Side-chain chemistry of a minibinder for a DUF1579 protein

A surface that mixes oily side chains with charged ones poses a double problem: a binder must cover the former while leaving the latter either water or a polar partner. This site on the DUF1579 domain-containing protein from Aureibaculum is such a surface, with aromatic and aliphatic residues on its strands and several lysines in its loops. All structures here are models, and every verdict on binding is computed from them rather than measured.

Target sequence: MLSYMPTITEDAIYNRFSSINFLVGSYNIEVFSYVHAKGWVKSGVGSSEFVMEDTFITEKVKLNKENCIVNLTNTIARDESNKAFRLLSLDIPMGSIDFYKGEVKNETLIFNNLESDTKIKNKYGEDVSFKLIYKTLSENKNELVVGYTKDNGKTWNPFVKNIYTRK

Starting 86-residue minibinder: MTVQEVMDRLAERSGNITEDDIRALESLPNAERLPTKNPNVLVFKAKDGDEDYYIVIVFGKDGPYVSIYLDDEIELIRRFFGGLFR

The predicted pose of the binder on its target:
Amino acid sequence: MLSYMPTITEDAIYNRFSSINFLVGSYNIEVFSYVHAKGWVKSGVGSSEFVMEDTFITEKVKLNKENCIVNLTNTIARDESNKAFRLLSLDIPMGSIDFYKGEVKNETLIFNNLESDTKIKNKYGEDVSFKLIYKTLSENKNELVVGYTKDNGKTWNPFVKNIYTRK
Amino acid sequence: MTVQEVMDRLAERSGNITEDDIRALESLPNAERLPTKNPNVLVFKAKDGDEDYYIVIVFGKDGPYVSIYLDDEIELIRRFFGGLFR
């Protein structure tokens, strides 16, 4: 915009993110990894903070930060063209970036990167995509479940789960 | 002890893994420790029948935690735990 850009009103901004405002806050994290035939096994701890910064929600995540550093910055924005959400994931130690498309359905925020050009390949050359499912467990607890697919979303495998507890 | 028995024990004891638990893993004939750049991370590749597993033990201030991955999941952990094997 070279002149005055029409400003989205504060009410419009608030309404665009009202369905995911439950994410905002500071959290302790319990990390679980899915173990085949066993289920979810606690595999770490961490912390994060979700902050509303103008027209974005930004999460900074540190998991197992003293030993195996996972420093992620997740930025969630409204996709005006599709009335959906986008998540930009930035893995700070690896310097890698990934894009997710998502939406809220039944108070659950669901992202996937099925349409991403930056998919990883497993050791057998298969393209792997992820699904991120955020939801509220209780007033003070939220959940993220990460699943993966090797067949373009036909089946999903559990991989990681984070339990967020408000500080 | 078998690979499966050691993995079951590690999973149950995650957060409270001891040196004896690690020695049991090191003593398995079908398990080998892989080199890591981070001294607070242990990685073992273990074979149980026709299945390969990666056993990752991460030391932290709240105690050692374990993750056990399938063979085709190894590249996925780089997305979430960068630097484990590099």
């Amino acid at each position: 915009m070279l002149s005055y850009m029409p400003t989205i009103t504060e009410d419009a901004i608030y309404n665009r993110f009202s369905s995911i405002n439950f994410l905002v806050g500071s959290y302790n994290i319990e990390v679980f990894s899915y173990v085949h035939a066993k289920g979810w096994v606690k595999s770490g701890v961490g912390s994060s903070e979700f902050v509303m910064e103008d027209t974005f929600i930004t999460e900074k995540v540190k998991l197992n930060k003293e030993n195996c550093i996972v420093n992620l910055t997740n930025t969630i924005a409204r996709d005006e063209s599709n009335k959906a959400f986008r998540l930009l994931s930035l893995d700070i130690p690896m310097g890698s970036i990934d894009f997710y498309k998502g939406e809220v359905k039944n108070e659950t925020l669901i992202f996937n990167n099925l349409e991403s050009d930056t998919k990883i390949k497993n050791k057998y050359g298969e393209d792997v995509s992820f699904k991120l499912i955020y939801k509220t467990l209780s007033e003070n607890k939220n959940e993220l479940v990460v699943g993966y697919t090797k067949d373009n979303g036909k089946t999903w495998n559990p991989f990681v789960k984070n339990i967020y507890t408000r500080k | 002890m078998t690979v499966q028995e050691v993995m079951d024990r590690l999973a149950e004891r995650s957060g409270n893994i001891t040196e004896d638990d690690i020695r049991a893993l090191e003593s398995l004939p079908n398990a080998e420790r892989l080199p890591t750049k981070n001294p607070n991370v242990l990685v073992f590749k273990a074979k149980d029948g026709d299945e390969d597993y990666y056993i990752v033990i991460v030391f932290g201030k709240d105690g050692p935690y374990v993750s056990i991955y399938l063979d085709d999941e190894i590249e996925l952990i780089r997305r979430f735990f960068g630097g484990l094997f590099r």

Each candidate is compared with the parent sequence, the best design up to that point.

The first candidate carries the swaps N40Y, L70S and E73L and ranks lower. Binder Tyr40 loses a hydrogen bond to target Asn67, and Ser70 no longer rests against target His36. In the binder's third helix, Leu73 still meets target Tyr148 and Phe159 but cannot hydrogen-bond to the tyrosine. Any of these losses could matter.

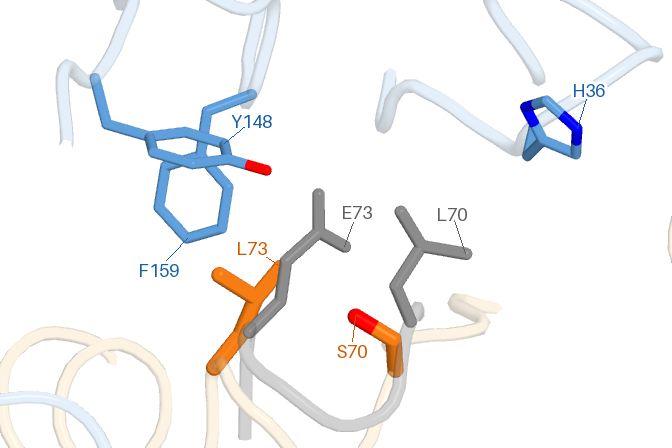
E73L and L70S near target His36, Tyr148 and Phe159, with old side chains gray, new ones orange and target residues blue. Dashes in these pictures mark polar contacts in a single prediction; the text goes by what most predictions agree on, which may be fewer bonds.

Together, N38S, Y65F and L76I are predicted to boost binding. On the binder's fourth strand, Phe65 adds target Val45 to its contacts, while helical Ile76 leaves target Ile120 but stays against Val128, Phe130, Tyr148 and Phe159. Better nonpolar packing may outweigh the hydrogen bond lost between binder position 38 and target Asn67. This candidate becomes the parent sequence.

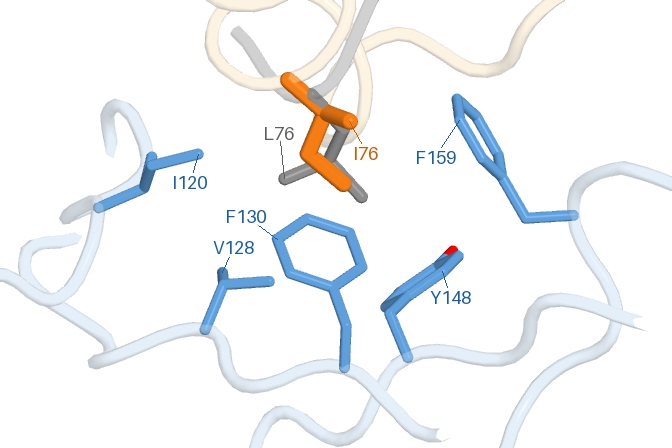
L76I among target Ile120, Val128, Phe130, Tyr148 and Phe159.

With A11Y, V66T and S67L, the candidate ranks far worse. It cannot be placed reliably on the target. In the parent, binder Ala11 lies against target Lys38 and Val41, and binder Ser67 grazes target Ser33 and Ser43, so larger side chains may lack room.

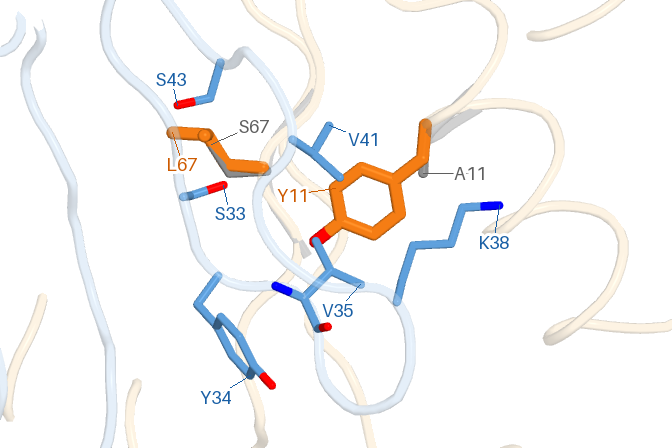
A11Y and S67L overlaid on the parent pose, near target Ser33, Lys38, Val41 and Ser43.

R78K, R79K and F81M leave predicted affinity about the same. Binder Lys79 gains a salt bridge to target Asp98 and contact with Phe130, whereas binder Met81 keeps target Ile69 but loses Val70. Gain and loss may cancel.

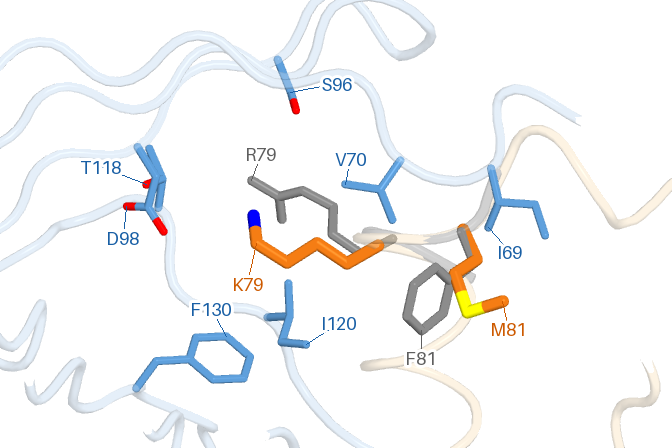
R79K and F81M with target Ile69, Val70, Asp98 and Phe130.

Combining V58I, R79K and R86A makes little difference to the ranking. Binder Ile58 loses target Asn64, Asn67 and Ile69 without evident cost. Lysine, like arginine, lies against target Ile120, and the binder's terminal residue has no steady partner either way.

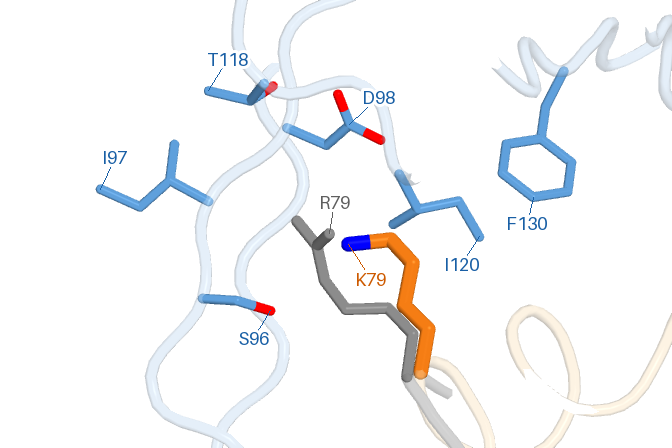
R79K near target Asp98, Ile120 and Phe130.

For D71E, E73K and F80L, predicted affinity is far lower, and the bound arrangement is uncertain. The original binder residues all meet the target: Asp71 at Lys123 and Tyr124, Glu73 at Tyr148 and Phe159, and Phe80 at Phe130. Reversing a charge on a helix facing target lysines is a plausible cause, though it is not isolated.

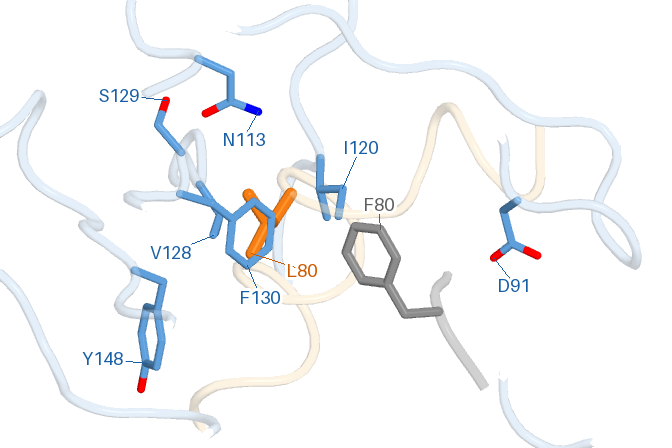
F80L overlaid on the parent pose, near target Ile120, Val128 and Phe130.

The candidate with D72E, I74E and E75D in the third helix ranks higher. The longer binder Glu72 keeps the salt bridge to target Lys150 and reaches Tyr148 with a hydrogen bond. Binder Glu74 forms a salt bridge with target Lys123, which isoleucine only brushed, and Asp75 retains a hydrogen bond to that lysine's backbone. Improved polar pairing probably explains the gain, and all three swaps enter the parent sequence.

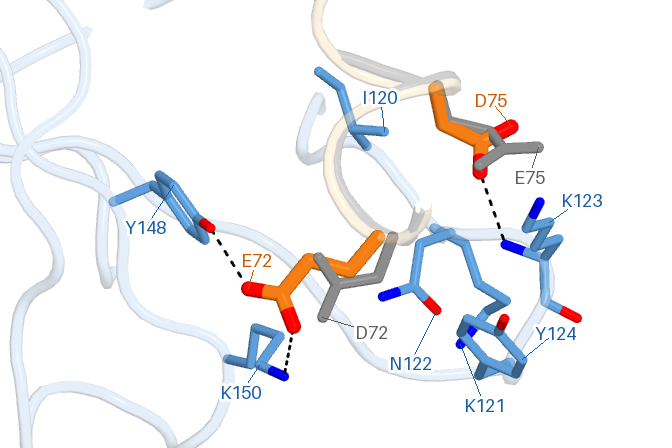
D72E and E75D with target Asn122, Lys123, Tyr148 and Lys150.

Against this parent, V58I, G60S and R79K rank about level. Binder Ile58 keeps target Asn64 and Ile69, and Ser60, like glycine, only skims target Glu66. Binder Lys79 trades a hydrogen bond to the backbone of target Thr118 for contact with Phe130.

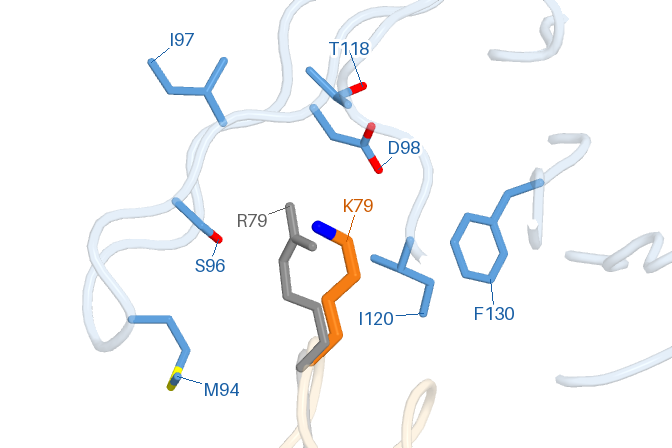
R79K beside target Thr118, Ile120 and Phe130.

F44Y, Y69F and G83N are predicted to leave binding essentially unchanged. Binder Tyr44 has no steady target contact, while Phe69 keeps target Phe159 and adds Ser33. In the binder's tail, Asn83 hydrogen-bonds to the backbone of target Cys68 and meets Pro93, but losses elsewhere may offset this.

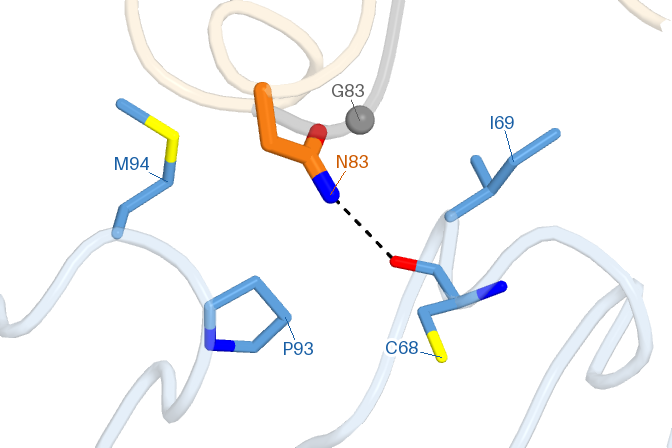
G83N near target Cys68 and Pro93.

When Y69F and G83N come with R86A, the ranking again holds steady. Binder Asn83 meets target Pro93 without the hydrogen bond. Binder Phe69 still contacts target Phe159, suggesting that the tyrosine hydroxyl is dispensable.

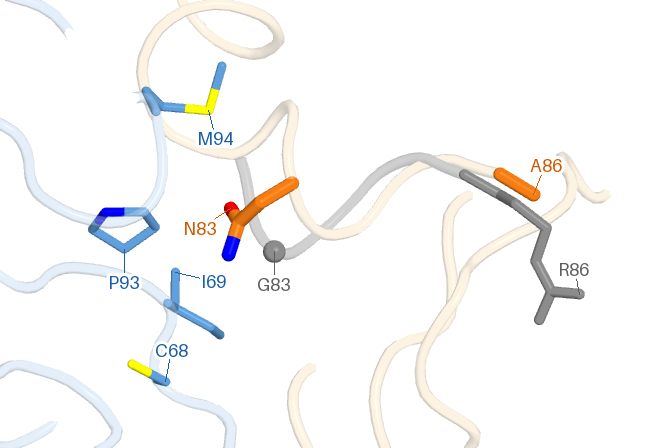
G83N and R86A near target Cys68, Ile69, Pro93 and Met94.

V56I, G60S and G83N also rank alongside the parent. Binder Ile56 and Ser60 hardly engage the target. Binder Asn83 reaches target Cys68, Pro93 and Met94, but binder Glu72 loses its hydrogen bond to target Tyr148, perhaps an even exchange.

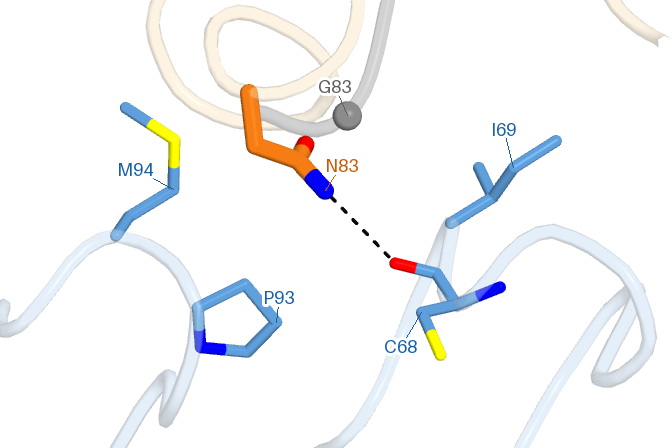
G83N with target Cys68, Pro93 and Met94.

E73V, E74Y and G82D are predicted to diminish binding sharply. Binder Val73 keeps its aromatic neighbors but loses the hydrogen bond to target Tyr148, and Tyr74 forfeits the salt bridge to target Lys123. Binder position 82 remains marginal, so removing the two helix carboxylates is the likelier cause.

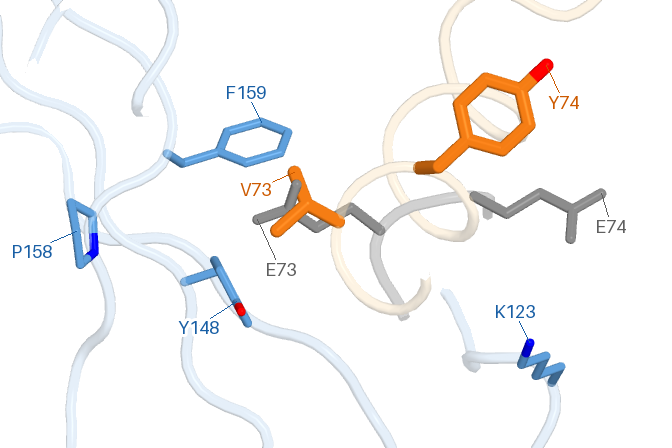
E73V and E74Y with target Lys123, Tyr148 and Phe159.

A candidate bearing S67D, F80A and L84F ranks far lower. Binder Asp67 gains a hydrogen bond to target Ser33, but Ala80 scarcely reaches target Phe130, and binder residue 84 moves from target Ile69 to Lys65 as the pose shifts. Losing the ring at position 80 may loosen the helix's seating.

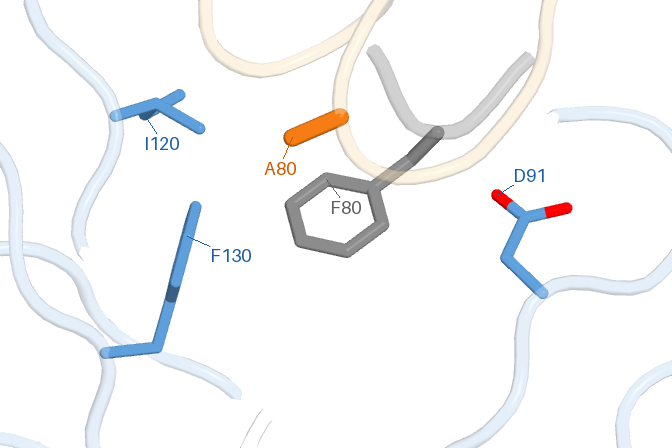
F80A near target Asp91, Ile120 and Phe130.

Predicted affinity is much lower with D62Y, E74D and D75T, and no dependable complex emerges. In the parent, binder Asp62 touches target Val45, while binder Glu74 and Asp75 engage target Lys123. Shortening one acid and removing its neighbor could disrupt that pairing, although no new contacts are available to confirm this.

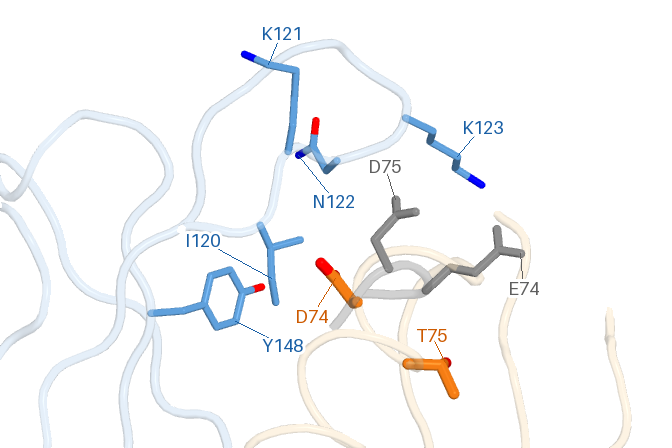
D75T and E74D overlaid on the parent pose, near target Asn122 and Lys123.

D8A, V66A and E72D rank worse. The alanines replace binder residues with only glancing contacts. Binder Asp72 keeps the salt bridge to target Lys150 but loses the hydrogen bond to Tyr148, suggesting that reach matters here as well as charge.

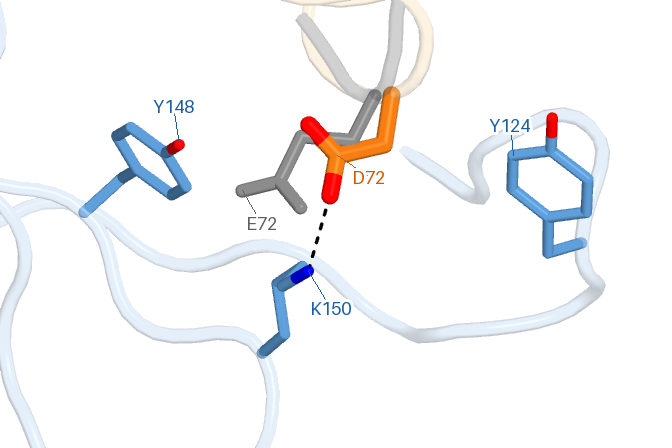
E72D with target Tyr124, Tyr148 and Lys150.

Swapping in D62N, S67E and D71G gives a candidate that ranks far worse. Binder Asn62 keeps target Val45, and Glu67 gains a salt bridge to target Lys65. Binder Gly71, however, gives up the bonds to target Lys123 and Tyr124 and may destabilize the helix. Added bulk at position 67 could also contribute.

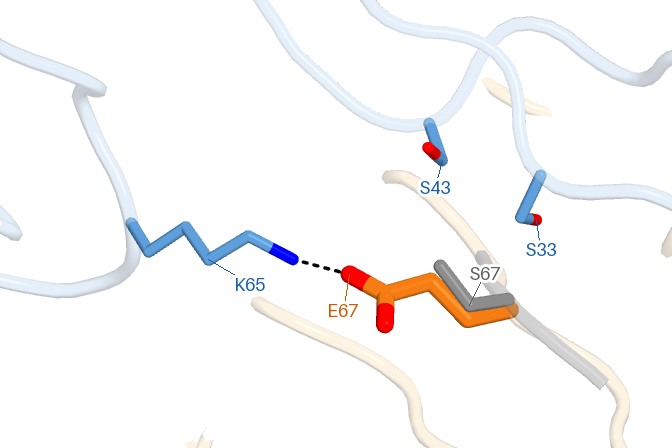
S67E with target Ser33, Ser43 and Lys65.

With A11I, L70M and E73H, predicted affinity is lower. Binder Ile11 loses target Lys38, while Met70 keeps target His36. Binder His73 preserves the hydrogen bond to target Tyr148, so any penalty at this position may reflect the missing negative charge.

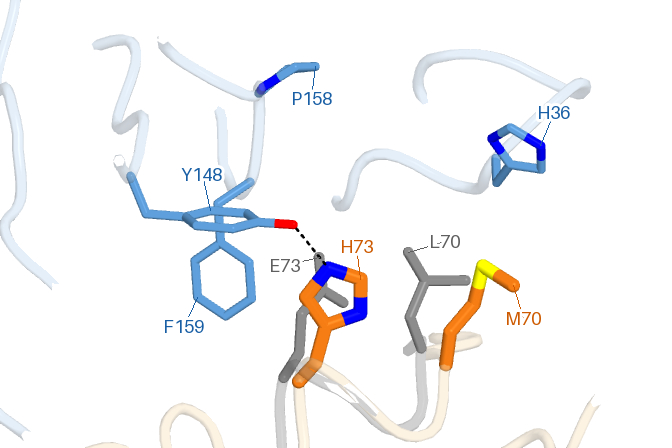
E73H and L70M with target His36, Tyr148 and Phe159.

A11F, F59L and D75Y rank far lower, leaving the binder's placement unresolved. Rings may crowd the spaces that binder Ala11 fills beside target Lys38 and Val41, and binder Asp75 beside target Asn122. Binder Phe59 bonds to target Asn67 through its backbone, which leucine could in principle preserve.

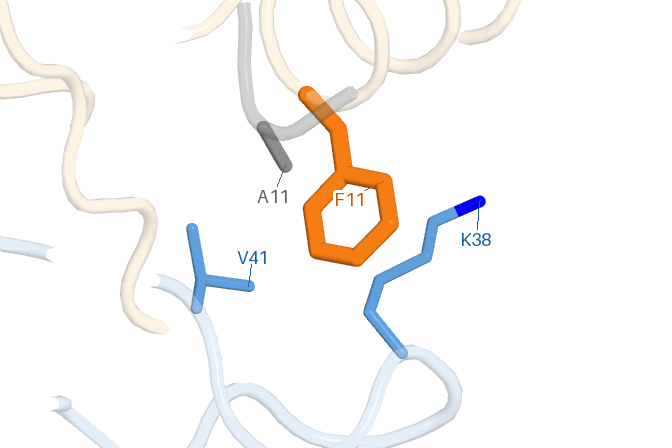
A11F overlaid on the parent pose, near target Lys38 and Val41.

The best design overall carries N38S, Y65F, D72E, I74E, E75D and L76I. It ranks higher than the start, and its interface is predicted with confidence.

Final sequence: MTVQEVMDRLAERSGNITEDDIRALESLPNAERLPTKSPNVLVFKAKDGDEDYYIVIVFGKDGPFVSIYLDEEEDIIRRFFGGLFR

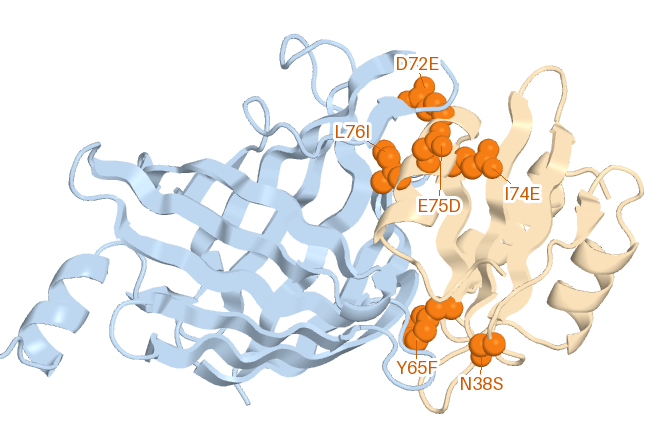
The final complex, with the target pale blue, the binder pale orange and side chains that differ from the start as orange spheres.

The predictions favor a binder whose third helix begins with acids and continues with nonpolar residues, although grouped swaps leave individual roles inferred. Binder Asp71, Glu74 and Asp75 engage target Lys123, binder Glu72 spans target Lys150 and Tyr148, and binder Glu73 bonds to the same tyrosine. Binder Ile76 and Phe80 then cover the hydrophobic patch around target Phe130. On the fourth strand, the favored residues are Phe65 along target Lys42 to Val45, an aromatic ring at 69 against target Phe159, and Leu70 against target His36.

Binder positions 58, 60, 79, 83 and 86 tolerate the swaps tried. The predictions favor keeping binder Ala11 and Ser67 small, and they disfavor combinations that shrink Phe80, shorten Glu72 or Glu74, or remove or reverse the helix's negative charges.